Editing a minibinder against a PTS EIIB type-4 domain-containing protein

The target is a PTS EIIB type-4 domain-containing protein from Bacillota.

Target sequence: MIEVLRVDDRLLHGQVAVSWTRYFKVDVILVANDHLITDKDMQVAFKLATPAGIVLSMKSLQGAVNVINNPKHAARKIMVITKDLNDAKFICENTKGAIKDILLGGLRNGEEKKQIDMNSYMSDQDIQVMDELEKKEYHIYMQSVPTSKKLSTKDIRNAFNK

Starting binder: MKKTEKEYKEYLKEFYEKFQKGRFKAFLDNAEAFKELLVIAFYNYFGLPYGTKEEQKKLIEEILK

Modelled complex:
Amino acid sequence: MIEVLRVDDRLLHGQVAVSWTRYFKVDVILVANDHLITDKDMQVAFKLATPAGIVLSMKSLQGAVNVINNPKHAARKIMVITKDLNDAKFICENTKGAIKDILLGGLRNGEEKKQIDMNSYMSDQDIQVMDELEKKEYHIYMQSVPTSKKLSTKDIRNAFNK
Amino acid sequence: MKKTEKEYKEYLKEFYEKFQKGRFKAFLDNAEAFKELLVIAFYNYFGLPYGTKEEQKKLIEEILK
């Protein structure tokens, strides 16, 4: 069972590894990224950051889809992580019904991006993808850590359009 | 064989310096985020409860010294 799909452009880092795995009580962290599977140094870094007792799985986008769609893993509590909303969309579109909640995490500043929250910035394209996913009935919210304020899609749009 | 705290701190320092130069540096691009990874790795390795923010800062300084 997929507890949440988290979007975070740093993928797995301290706050994600500790706070969110504890909050959701997940058994598995599934990091879905096409570049990660060939980057052994980054793989070592993510293994070091993973709490004891949590299984870390690092897959390509398609490999993550295959894991999620495999009924063998249905009893596991899985947190999926992608680097951006486009990758999240890919996972969602290919795992029909398995994912219900999308948690937007850290999204770094960039050209043509607007600040939404202290550590999260979004472009016009990010908002478009968010809207497409919400129209398909995915529940989307932004929250940095479990103790911080949740931002709804309405809150996100208001911040983007201010 | 399990490393001592001193040995693991040295390992984490070497790991940090190696990663500052590669593709991983560009991915994180935030020295603070990477330092948090070192702290998490240390506490995970020894099975320790995570310390206060101040204790974590001291640990980072000791690792990177």
């Amino acid at each position: 069972m997929i507890e949440v799909l988290r979007v975070d452009d740093r993928l797995l880092h301290g706050q994600v590894a500790v706070s969110w795995t504890r909050y959701f009580k997940v058994d598995v962290i599934l990091v879905a990224n096409d570049h990660l599977i060939t980057d052994k140094d980054m793989q070592v870094a993510f293994k070091l950051a993973t709490p004891a007792g949590i299984v870390l799985s690092m897959k390509s986008l398609q490999g993550a889809v295959n894991v999620i769609n495999n009924p063998k893993h249905a009893a596991r509590k899985i947190m999926v992580i992608t680097k951006d909303l486009n990758d999240a969309k890919f996972i969602c579109e290919n795992t029909k019904g398995a994912i219900k909640d999308i948690l937007l995490g850290g999204l770094r500043n960039g050209e043509e991006k607007k600040q939404i929250d202290m550590n999260s910035y979004m472009s016009d394209q990010d908002i478009q993808v968010m809207d497409e996913l919400e129209k398909k009935e995915y529940h989307i919210y932004m929250q940095s850590v479990p103790t911080s304020k949740k931002l709804s899609t309405k809150d996100i749009r208001n911040a983007f359009n201010k | 064989m399990k490393k001592t705290e001193k040995e693991y701190k040295e390992y984490l320092k070497e790991f940090y310096e190696k990663f500052q130069k590669g593709r991983f540096k560009a991915f994180l691009d935030n020295a603070e985020a990477f330092k948090e990874l070192l702290v998490i790795a240390f506490y995970n390795y020894f099975g320790l409860p995570y310390g206060t923010k101040e204790e974590q800062k001291k640990l980072i300084e000791e690792i990177l010294k």

All structures and binding effects described here are computed, not measured.

1. Predicted binding after the binder edits F19H and F27Y is about unchanged. In helix 1, F19 rests against the target's D41, which histidine only grazes. In the loop, F27 contacts the target's L11 and M42, while tyrosine keeps only M42. A new hydrogen bond from the binder's A26 backbone to the target's R108 may offset these losses. The starting design is retained.

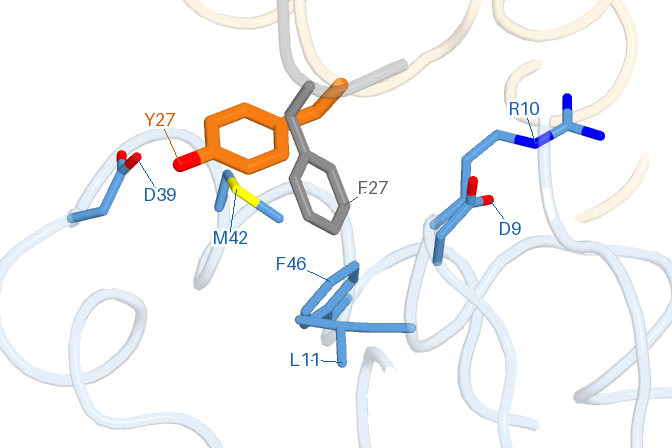
F27Y near target L11 and M42, with the old side chain gray, the new one orange and target residues blue. Here and below, any dashes link polar atoms that lie close in one sampled model; the text follows the consensus of the predictions, so the two can differ.

2. For the F15D and L37W mutant, the result is a loss in predicted binding. F15 in helix 1 covers the target's V44, A45 and L48, and L37 in helix 2 meets its A45 and A49. The mutant cannot be placed reliably. A charge beside this nonpolar patch, an oversized ring, or both could be responsible.

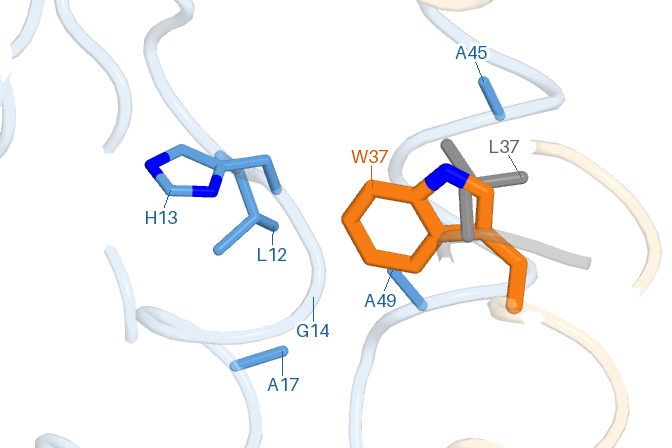
L37W beside target A45 and A49.

3. Against the best design so far, the A26Y and Y50F mutant loses on predicted affinity. Both edits lie in loops: A26 has no stable contact, and Y50 leans on the target's V18. With the mutant's placement uncertain, the contacts cannot tell us whether the added ring or the missing hydroxyl matters.

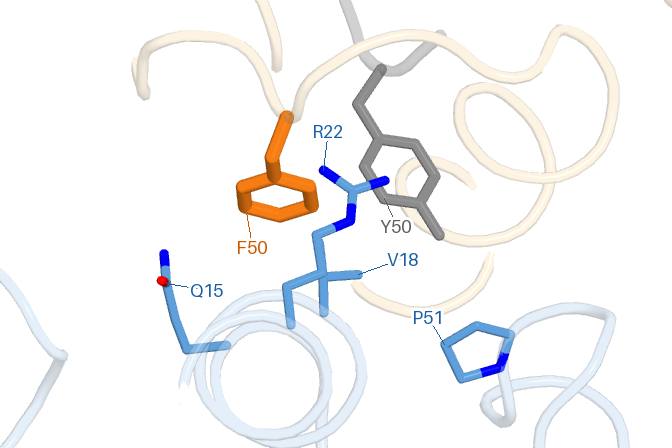
Y50F near target Q15, V18 and P51.

4. Comparing F24L and L37V with the best design so far, modelled binding favors the existing design. Loop residue F24 has no lasting contact, whereas L37 reaches the target's A45 and A49. Valine is shorter and less suited to a helix, a plausible cost, although no dependable mutant complex emerges.

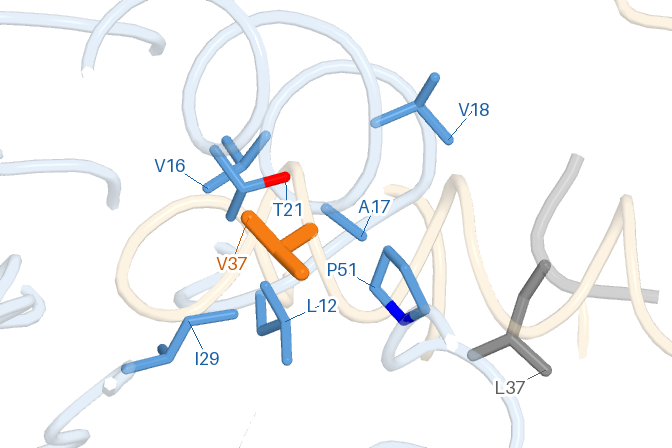
L37V laid onto the earlier design's pose, with target L12, A17 and V18.

5. Relative to the best design so far, the F27M and N44D mutant is expected to bind worse, and its position is unresolved. Methionine removes the ring beside the target's L11 and M42. N44 in helix 2 hydrogen-bonds to the target backbone at L48, A49 and T50. Aspartate lacks the amide's donor group, so it may not sustain those bonds.

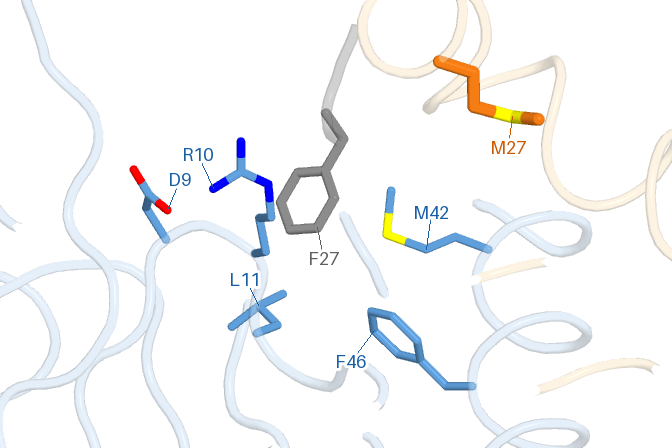
F27M laid onto the earlier design's pose, near target L11 and M42.

6. Predicted binding after F15V and V39R is reduced, with no trustworthy arrangement of the complex. Valine probably cannot span the target's V44, A45 and L48 as F15 does. V39 in helix 2 has no regular target partner, but arginine there might disturb the binder itself. The starting design still stands.

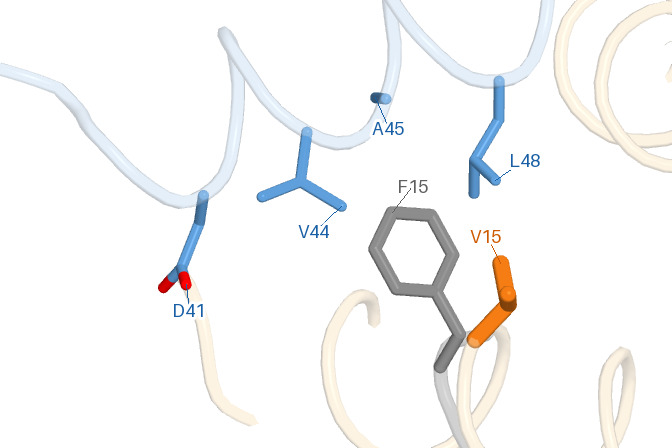
F15V laid onto the earlier design's pose, beside target V44, A45 and L48.

7. For the A26I and F42Y mutant, the result is a large gain in predicted binding. Where alanine has no stable contact, I26 reaches the target's R10, L11 and M42. The binder's R23 also gains a salt bridge to the target's D41, while binder F24 and N30 settle against target D41 and R10, respectively. Position 42 in helix 2 makes no lasting contact with either ring. The larger nonpolar side chain may seat the loop, but neither edit is tested alone. Both are carried forward.

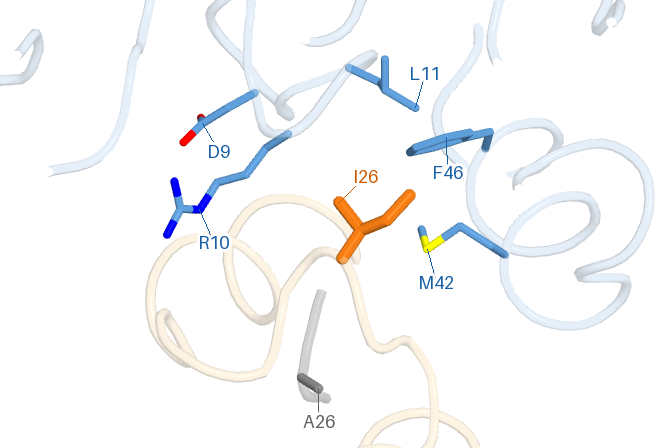
A26I near target R10, L11 and M42, with the old binder laid onto the new pose.

8. Against this new best design, the F27Y and Y50R mutant loses on predicted affinity. F27 now nestles among the target's R10, H13, M42 and F46; tyrosine keeps M42 and hydrogen-bonds to the target's L12 backbone. R50 only brushes the target's V18, which Y50 covers, and the salt bridge from binder D29 to target R108 disappears. F27Y is tolerated in mutant 1, so the cost may come from Y50R or from the loop's new surroundings.

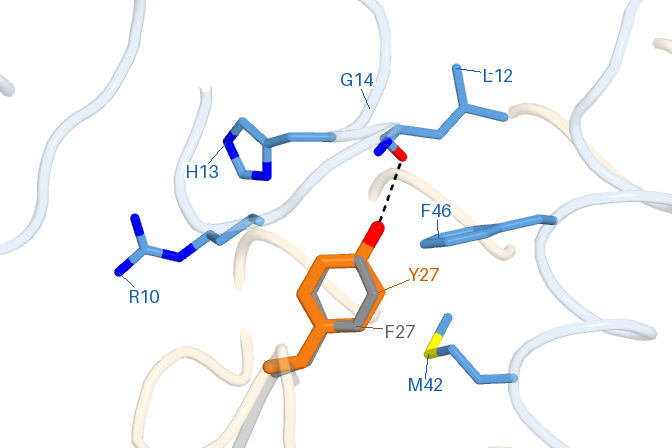
F27Y among target R10, L12, H13, M42 and F46.

9. Comparing F27I and L37A with the best design so far, modelled binding strongly favors the existing design. Both edits shrink side chains that meet the target's F46, and L37 also covers its A45 and A49. The mutant finds no reliable placement, perhaps because the smaller residues leave this nonpolar surface poorly filled.

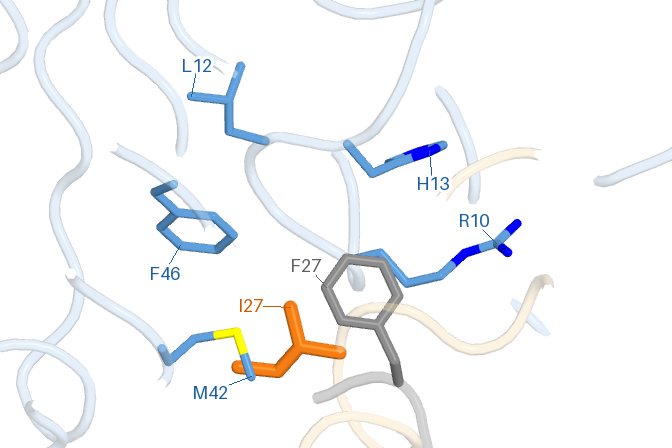
F27I beside target H13, M42 and F46.

10. Relative to the best design so far, the Y8W and F15Y mutant is expected to bind far worse. In helix 1, W8 lies against the target's L48, which Y8 only skims. However, Y15 contacts the target's D41 and V44, giving up A45 and L48. The binder's F24, D29 and I40 lose target A45, R108 and V18, respectively, although its E36 and Y50 gain target Q15. The added bulk may shift the whole interface.

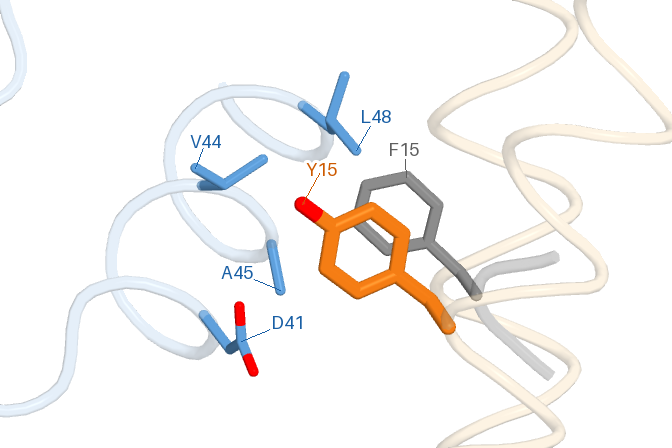
F15Y beside target D41, V44, A45 and L48.

11. Predicted binding after Q20E and R23K is improved. Position 20 in helix 1 has no persistent contact before or after, and K23 in the loop keeps arginine's salt bridge to the target's D41. The contacts do not explain the gain. Both edits join the best design so far.

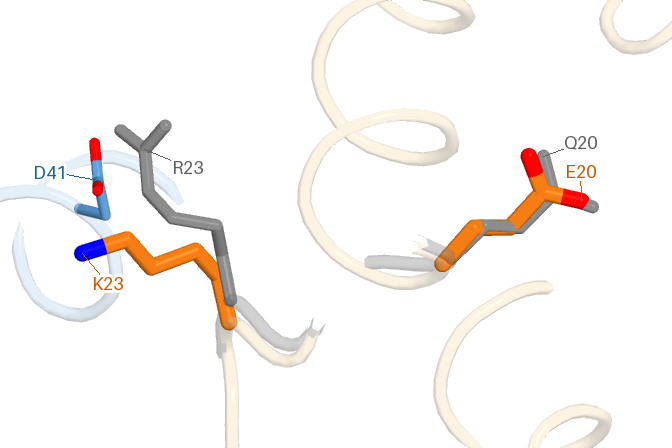
R23K and Q20E with target D41.

12. For the Y11A and K23L mutant, the result is a large loss in predicted binding. Alanine removes the helix 1 ring that meets the target's L48, and leucine cannot form a salt bridge with its D41. Either could matter, but the mutant complex is too uncertain to interpret.

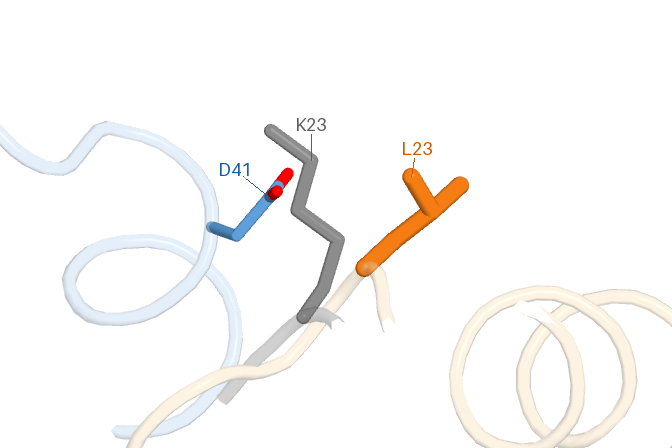
K23L with target D41.

13. Against the best design so far, the L12R and L37T mutant loses heavily on predicted affinity and cannot be positioned with confidence. The binder's L12, in helix 1, hardly reaches the target's L48, while L37 fits against its A45, F46 and A49. Small, polar threonine probably suits that patch poorly, though the new arginine may contribute.

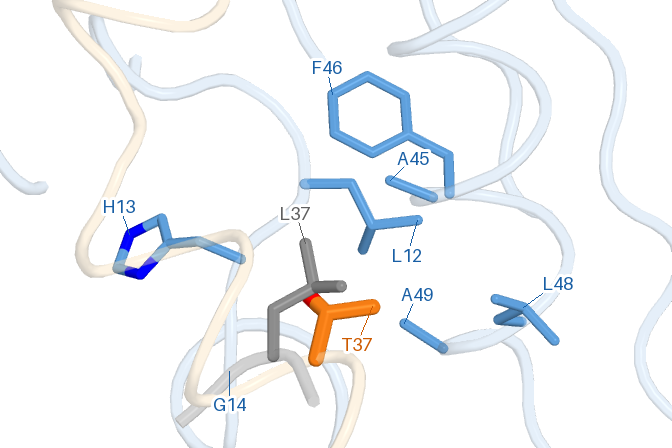
L37T near target A45, F46 and A49.

14. Comparing Y11V and A33Q with the best design so far, modelled binding favors the existing design by a wide margin. In helix 2, Q33 turns a marginal contact with the target's R10 into close contact and a hydrogen bond. V11, however, loses the target's L48. Together with mutant 12, this suggests that position 11 needs a large side chain.

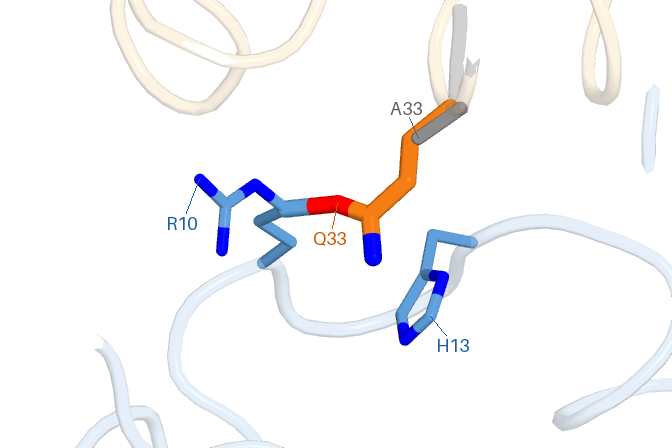
A33Q beside target R10 and H13.

15. Relative to the best design so far, the L37E and N44T mutant is expected to bind far worse. Glutamate would bring charge to the target's nonpolar A45, F46 and A49, and threonine may not reach the target backbone that N44 bonds to. Both ideas are inferences, since no reliable complex is obtained.

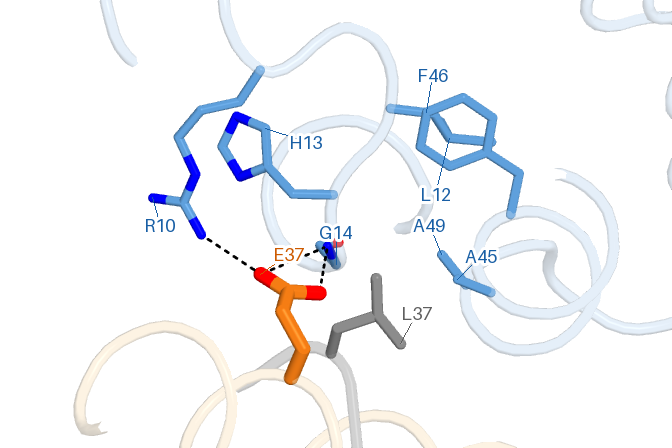
L37E near target A45, F46 and A49.

16. Predicted binding after F27Q and D29Y is greatly reduced. Q27 keeps none of the ring's contacts. Loop residue D29 forms salt bridges with the target's R10 and R108; tyrosine instead lies against its R10 and M42 and hydrogen-bonds to its L12 backbone. The binder's K18 and K25 gain contacts, but its K23, F24 and I26 lose target D41, A45 and R10, respectively. The loop appears to rearrange unfavorably.

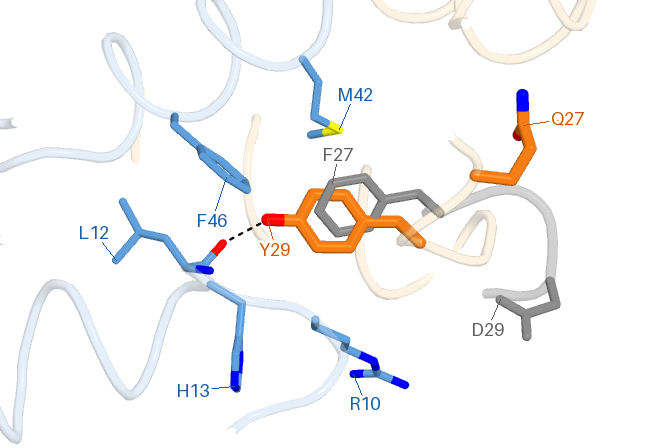
D29Y and F27Q near target R10, L12 and M42, with the old binder laid onto the new pose.

17. For the N30S and E36Y mutant, the result is a large loss in predicted binding. In the loop, serine gives up N30's contact with the target's R10. In helix 2, Y36 meets the target's G14 as glutamate does. Binder I26 loses target R10 and M42, binder F27 trades target H13 for L11, and both pick up target H35. Either edit might displace the loop.

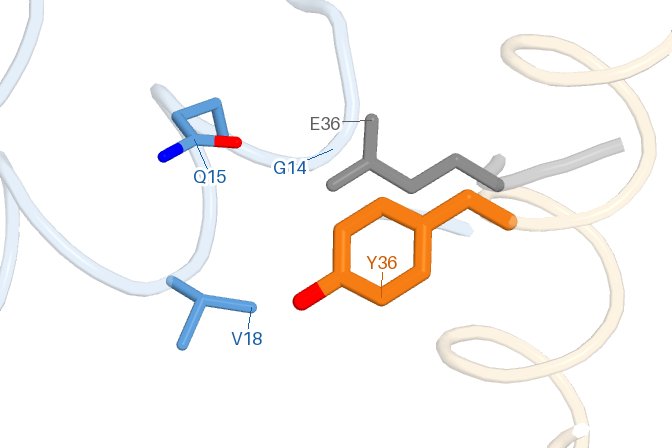
E36Y beside target G14, Q15 and V18.

The best design overall is mutant 11, which carries Q20E, R23K, A26I and F42Y. Its interface is modelled with confidence, and it is predicted to bind far better than the starting design.

Final binder: MKKTEKEYKEYLKEFYEKFEKGKFKIFLDNAEAFKELLVIAYYNYFGLPYGTKEEQKKLIEEILK

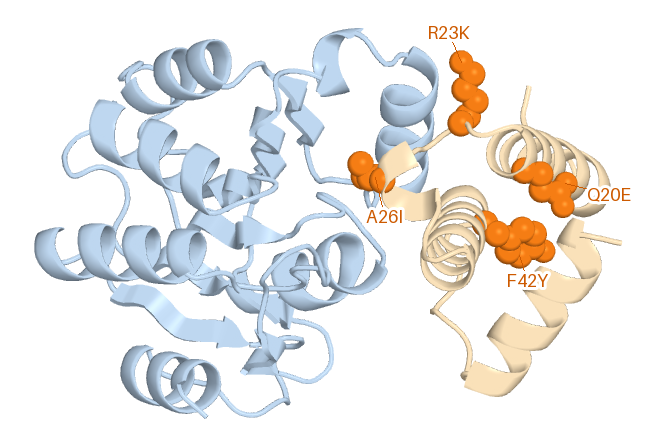
The final complex, with the target pale blue, the binder pale orange and side chains that differ from the start as orange spheres.

What does this target want from a binder? Every mutant pairs two edits, so preferences at single positions are inferred. The predictions favor broad nonpolar cover of the target helix from V44 to A49, supplied by the binder's aromatic Y11 and F15, with leucine at 37. The binder's I40 and Y50 cover target V18, and an amide at binder position 44 bonds to the target backbone.

In the binder's loop, they favor F24, I26 and F27 around the target's M42, with N30 against its R10. Complementary charges complete the interface: binder K18 and K23 face target D41, and binder D29 faces target R10 and R108. E20 and Y42 accompany the gains without a clear contact role.

The predictions disfavor mutants that shrink the central nonpolar side chains, make them polar or charged, enlarge positions 15 or 37, or remove the loop's salt bridges. In these models, a new hydrogen bond does not make up for losing the established fit.